The surface covered by this antibody Fv lay mostly on helices of a bacterial DUF5615 domain-containing protein, where leucine and aromatic side chains were exposed alongside acidic ones. Every structure and outcome below was computed, and none was measured.

Target: MKFLLDAQLPKKLSLFLNYKGHDSIHTLDLPNKNKSKDSELNSLSIKEQRVLVSKDMDFVESILVSSKPYKLLYINTGNINNSQLEELFVNNLENIIVFFKDNRFVELTSENIILHG

Starting Fv: VH: QVQLQQSGPRLVRPSQTLSLTCAISGDSVSSSSGVWSWIRQSPSRGLEWLGRTYYRTVWLNDYAVSVKSRITVNPDTSRNQFTLQLNSVTPEDTALYYCARALRVGDIVLPGILAYWGQGTLVTVSS VL: QSALTQPASVSGSPGQSITISCTGTSSLTRFGAGVNWYQQHPDKAPKVLLYEDSQRPSGVSSRFSGSKSGNTASLTISGLQAEDQADYHCSSVDDGLRIVFGGGTKLTVL

The predicted pose of the binder on its target:
Amino acid sequence: MKFLLDAQLPKKLSLFLNYKGHDSIHTLDLPNKNKSKDSELNSLSIKEQRVLVSKDMDFVESILVSSKPYKLLYINTGNINNSQLEELFVNNLENIIVFFKDNRFVELTSENIILHG
Amino acid sequence: QVQLQQSGPRLVRPSQTLSLTCAISGDSVSSSSGVWSWIRQSPSRGLEWLGRTYYRTVWLNDYAVSVKSRITVNPDTSRNQFTLQLNSVTPEDTALYYCARALRVGDIVLPGILAYWGQGTLVTVSS
Amino acid sequence: QSALTQPASVSGSPGQSITISCTGTSSLTRFGAGVNWYQQHPDKAPKVLLYEDSQRPSGVSSRFSGSKSGNTASLTISGLQAEDQADYHCSSVDDGLRIVFGGGTKLTVL
């Protein structure tokens, strides 16, 4: 699968996805880094068919209203540290990949995976 | 069939930059399935992975912590090769240097596994 | 110094089975990294024997097998042959997903 991680997520998650044989990039690796606009990330997601991974509610609004990005993994875990987020992501990755076969919008919480269709 | 051919000087003086080149045949350095690494081997430290470069929409690099302040690994798409630059060398950088490409199994690239290796270049750092 | 520990040497006779250990695998990363094995003959580059604990690349003999239990990975060579005399390296990744090698094991076939 192909992924695009938002700048607020740990770069280590993008490394992990590549380590597992996926094609992942992190927004901080892009030319504009943390100044990359939401429209730029949406366009890259669509052009390269990358699941956008983000904590930002603006992408939830965008996928519901404008059908952008290509697919969204919304991270809604509350106030956990990067180590806890990394472990949660790793433990749930295989299921998340399966869910993106039939869904465009998936949400990861600290307790659940929620499928939004 | 992927083949890696190394070149570069065998003697480098302390404080200078060690530069090595790895020429690729049978694949493209910019292939999305390519992950290109440098490794060195010495009697005292054994095998040490130094860093890698690979293309995912942009060029990406990962470096070993022990050398990350001194290392640059660069692709050269026009010559289909990649290079190692290691700055400010000391005699402790004396080693047999290898370039390598990651394993691919079907459509899966496994960056942690080094399947194709160059022939090796022994580099001595000495005054 | 490597976080993966291998015996410095092992030996065996033709036809026997031997096992080389690689310890420290559980402490390298919480990402569940697999262990890889390389064979290196004198004056040659390493060659992948096994990856992800037990998987054999195409062209590697079924005499080479691998397992991992807890903190220790093992390479087993059955039906030992003279050409198996080489150095053997285990490898995995650290918490930053950087490649780490064990110290290496010299196998002597007597």

Numbering ran sequentially along each chain, without an antibody scheme. At the start, the light chain covered target L15, F16, Y19 and V90 and formed salt bridges with target K12 and E86. Heavy-chain CDR-H2 met target D23, I25, D29, E48 and R50, while CDR-H3 rested against target N18 and Y19.

The first candidate, heavy-chain T57K with light-chain R30Q, was predicted to be very harmful relative to the start. Heavy-chain T57 had lain against target I25 and hydrogen-bonded to target E48 and R50, while light-chain R30 had paired with target E86. The new complex could not be placed reliably, so losing these interactions was only a possible explanation.

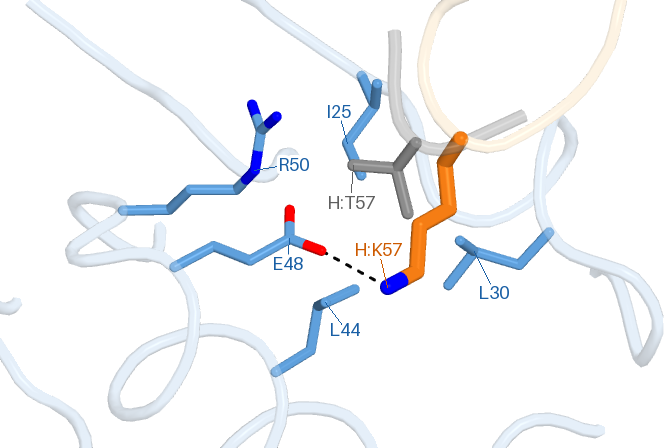
Heavy-chain T57K, with the old side chain gray, the new one orange, and target I25, L30, L44, E48 and R50 blue. Here and below, any dashes link polar atoms that lie close in one sampled model; the text counts only contacts that most of the models share.

Heavy-chain P111L with light-chain L28Q/L97F was more likely to bind, by the model, and became the running best. In CDR-L3, light-chain F97 covered target L15, F16 and Y19 as leucine had, and its ring may have filled that hydrophobic patch better. Heavy-chain L111 kept proline's contacts with target N18 and Y19, and light-chain position 28 had no stable partner before or after. No single replacement could be credited.

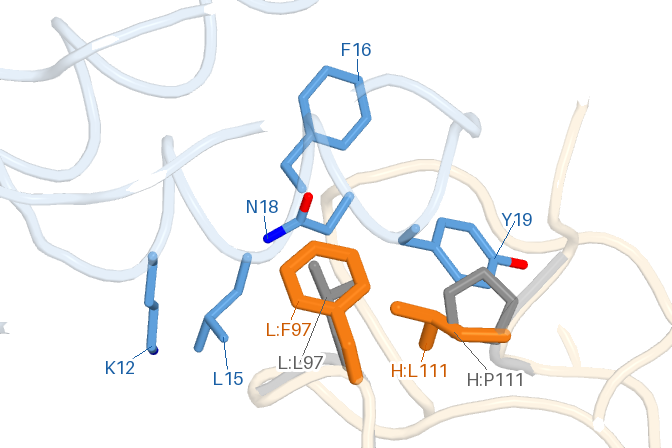
Light-chain L97F and heavy-chain P111L with target K12, L15, F16, N18 and Y19.

Light-chain F31I/F97Y was predicted to be harmful. In CDR-L1, light-chain F31 had spanned target K12, F16, E86 and V90, whereas isoleucine held no lasting contact. Light-chain Y97 retained the partners of phenylalanine, which pointed to the missing ring at position 31 as the likelier cause.

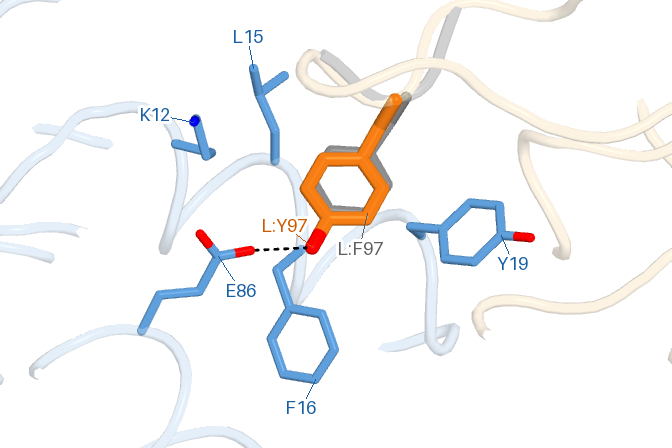
Light-chain F97Y with target K12, L15, F16, Y19 and E86.

With heavy-chain Y54V/R56Y/V109L, the Fv was far less likely to bind, by the model. Neutral heavy-chain Y56 lay against target N18 and D23 but could not reproduce arginine's salt bridge to D23. Heavy-chain V54 lost a glancing contact with target L15 and N18, and heavy-chain position 109 stayed peripheral. The binder also shifted, separating heavy-chain T57 from target I25, and light-chain F31 from target K12 and F16.

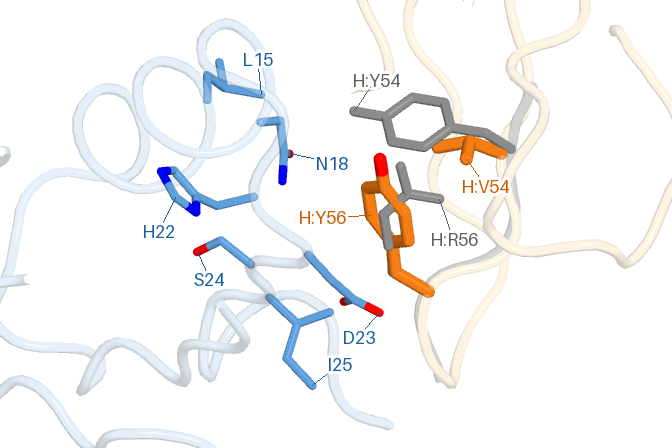
Heavy-chain Y54V/R56Y with target L15, N18, H22, D23, S24 and I25.

Heavy-chain I108M with light-chain F31Y/A33V was predicted to be helpful and was carried forward. Light-chain Y31 preserved the ring's contacts and added a hydrogen bond to target E86, whose carboxylate suits a hydroxyl donor. Marginal contacts firmed up as light-chain V33 settled against target Y19 and heavy-chain M108 against target G21. Elsewhere, heavy-chain R56 gained a hydrogen bond to target N18, and heavy-chain T57 reached target L44. Any of these could have contributed.

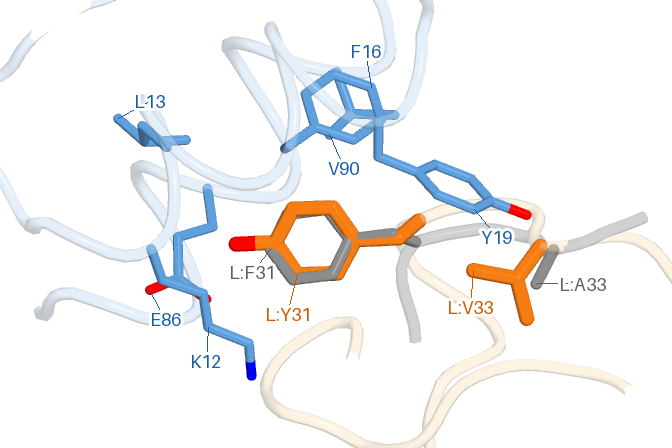
Light-chain F31Y/A33V with target K12, L13, F16, Y19, E86 and V90.

Combining heavy-chain R56K with light-chain V33I/F97L was predicted to be very harmful. The lysine kept the salt bridge to target D23 but not the hydrogen bond to target N18. Light-chain I33 still met target Y19. Light-chain F97 had by now reached target K12 too, and leucine gave up both K12 and Y19. The salt bridges of light-chain R30 and D95 also vanished, which a new backbone hydrogen bond between light-chain G32 and target K20 apparently could not offset.

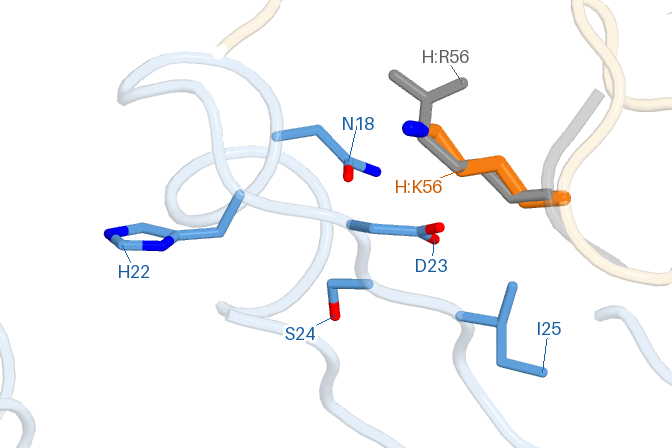
Heavy-chain R56K with target N18, H22, D23, S24 and I25.

Heavy-chain V58Y with light-chain Y31I/F97V left the Fv much less likely to bind, by the model. Light-chain I31 retained target F16 and V90 but lost K12 and E86, including the hydrogen bond. Light-chain V97 reached only target L15 and Y19, and heavy-chain Y58 traded target D29 for L30 and P31. Short, branched side chains probably left too much of the hydrophobic patch uncovered.

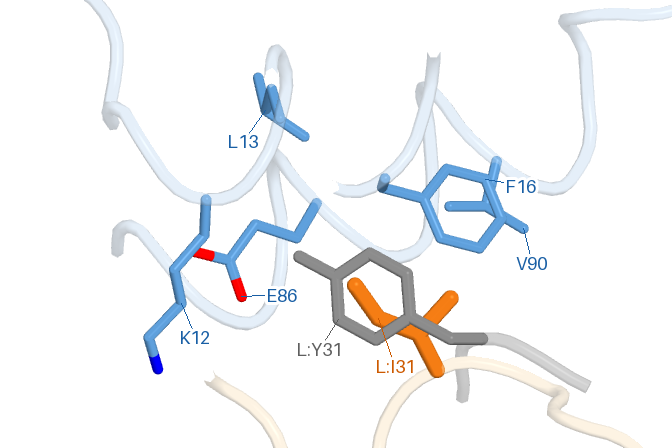
Light-chain Y31I with target K12, L13, F16, E86 and V90.

The pairing of heavy-chain R56K and light-chain F97M was predicted to be harmful. This time lysine touched target D23 without a salt bridge, and the hydrogen bond to target N18 was again absent. Methionine covered target L15, F16 and Y19, but neither it nor light-chain Y31 reached target K12. Conserving charge and hydrophobicity seemed insufficient without the flat guanidinium and phenyl groups.

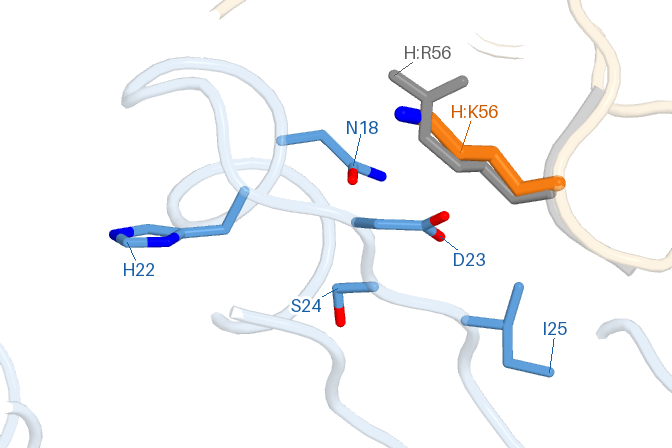
Heavy-chain R56K beside target N18, H22, D23, S24 and I25.

A candidate carrying heavy-chain S32G and light-chain F97V was far less likely to bind, by the model. Glycine removed only a faint contact with target D23, though it may also have loosened CDR-H1. Valine again lost target K12 and F16, and light-chain Y31 slipped off target K12. Removing the ring looked like the larger cost, although it was not tested alone.

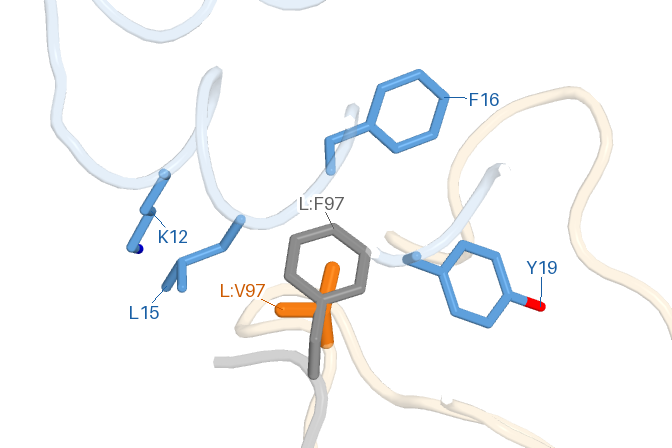
Light-chain F97V with target K12, L15, F16 and Y19.

Heavy-chain V58H/L60R with light-chain V93F was predicted to be harmful. Both heavy-chain positions left target D29: histidine hydrogen-bonded to target E48, while arginine formed a salt bridge with target D23 and a hydrogen bond to the backbone of target S24. Light-chain position 93 stayed on target Y19. The arginine also approached target R50, so repulsion and the cost of burying polar groups may have outweighed the new bonds.

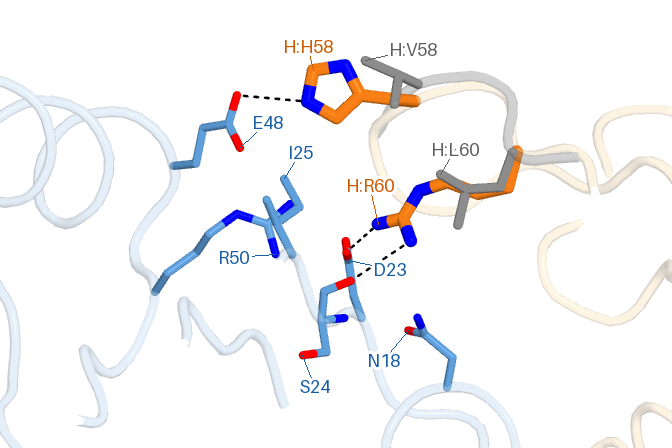
Heavy-chain V58H/L60R, with the old binder laid onto the new pose, beside target N18, D23, S24, I25, E48 and R50.

Heavy-chain G112S with light-chain G34H made the Fv more likely to bind, by the model, and both replacements joined the running best. Serine pressed against target Y19, which glycine had only grazed, and histidine kept the existing backbone hydrogen bond to that tyrosine. Heavy-chain L111 lost target Y19, and heavy-chain R56 lost its hydrogen bond to target N18. A closer fit around the tyrosine, or stiffer loops with fewer glycines, might have explained the gain.

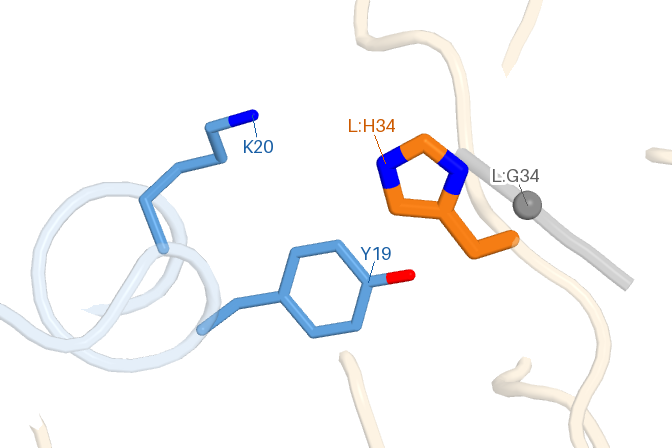
Light-chain G34H with target Y19 and K20.

Heavy-chain S32P plus light-chain V33F/H34V was predicted to be harmful. Light-chain F33 lost valine's contact with target Y19, perhaps because the ring was too bulky to fit there. Light-chain V34 merely brushed that tyrosine, without the backbone hydrogen bond. The proline added only a slight contact with target D23.

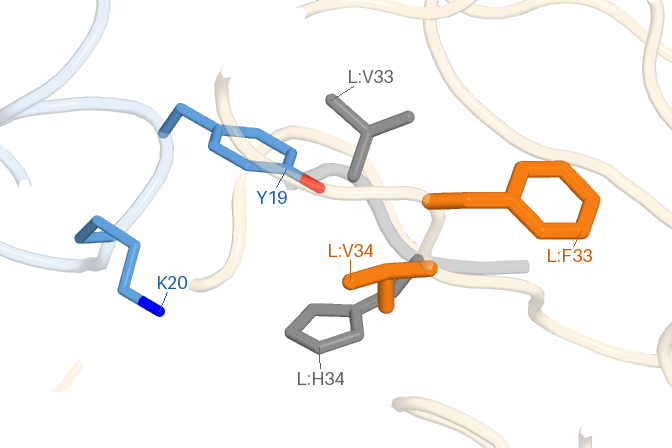
Light-chain V33F/H34V with target Y19 and K20.

Light-chain Q28D/F97L was less likely to bind than the running best, by the model. Aspartate turned a marginal contact with target K12 into a salt bridge, but leucine once more covered only target L15 and F16. The new charge pair apparently did not make up for the ring's reach to target K12 and Y19.

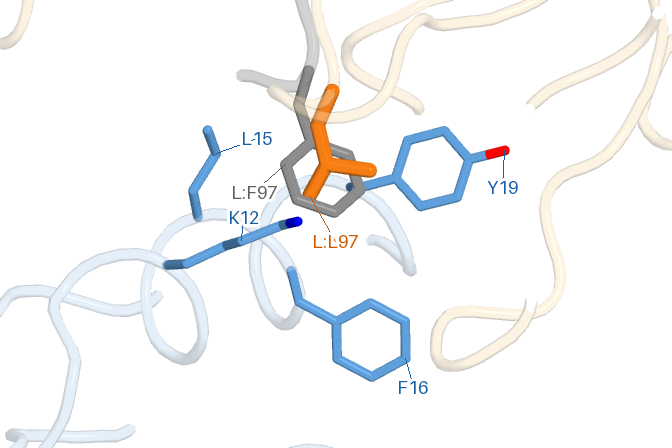
Light-chain F97L with target K12, L15, F16 and Y19.

The light-chain replacements Q28M/V33A/H34P were predicted to be very harmful. Alanine and proline only skimmed target Y19, and the backbone hydrogen bond disappeared. Methionine lost glutamine's faint contact with target K12. Proline lacks an amide hydrogen and restricts the backbone, so it may have distorted CDR-L1, consistent with light-chain Y31 losing its packing against target F16 and E86.

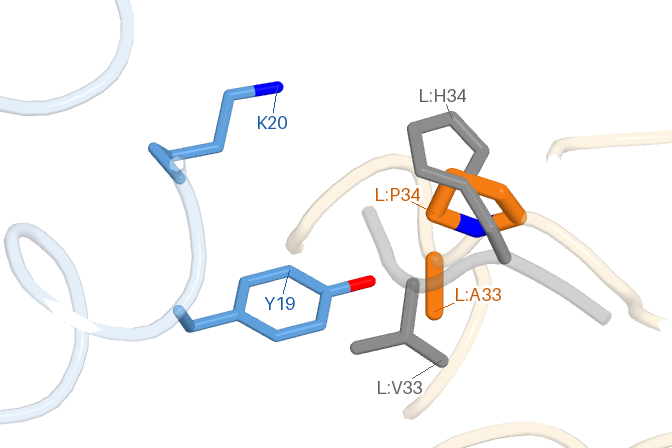
Light-chain V33A/H34P with target Y19 and K20.

The overall best carried heavy-chain I108M/P111L/G112S and light-chain L28Q/F31Y/A33V/G34H/L97F. By the model, it was far more likely to bind than the start, and its interface was predicted with confidence.

Final Fv: VH: QVQLQQSGPRLVRPSQTLSLTCAISGDSVSSSSGVWSWIRQSPSRGLEWLGRTYYRTVWLNDYAVSVKSRITVNPDTSRNQFTLQLNSVTPEDTALYYCARALRVGDMVLLSILAYWGQGTLVTVSS VL: QSALTQPASVSGSPGQSITISCTGTSSQTRYGVHVNWYQQHPDKAPKVLLYEDSQRPSGVSSRFSGSKSGNTASLTISGLQAEDQADYHCSSVDDGFRIVFGGGTKLTVL

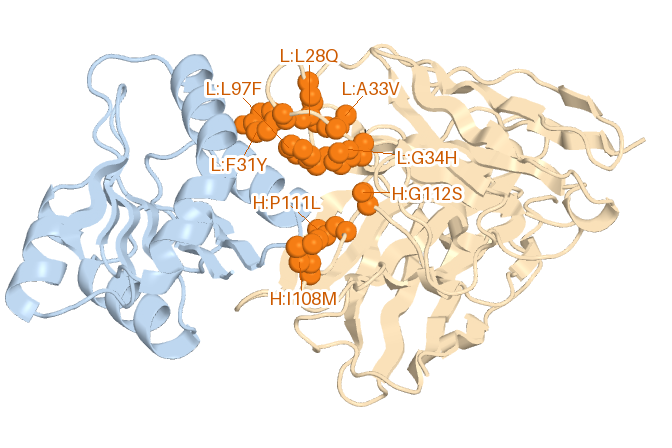
The whole final complex, with the target pale blue, the binder pale orange and side chains that differ from the start as orange spheres.

Since replacements always came in groups, preferences at single positions remained inferences. The predictions favored aromatic rings over the target's hydrophobic patch: light-chain F97 across target K12, L15, F16 and Y19, and light-chain Y31 against target K12, F16 and V90, with a hydrogen bond to target E86. Around target Y19, they favored modest side chains, namely light-chain V33 and V93 and heavy-chain S112, together with the backbone hydrogen bond of light-chain H34. Nearby, the hydrophobic heavy-chain M108 and L111 covered target G21 and N18.

On the acidic parts of the site, the predictions favored keeping heavy-chain R56 opposite target D23, light-chain R30 opposite target E86, and the small, polar heavy-chain T57 at target E48, with aliphatic heavy-chain V58 and L60 beside target D29. They disfavored candidates that swapped either light-chain ring for a nonaromatic side chain, put a bulky ring or proline into CDR-L1 beside target Y19, or brought positive charge near target R50, even when new polar bonds formed.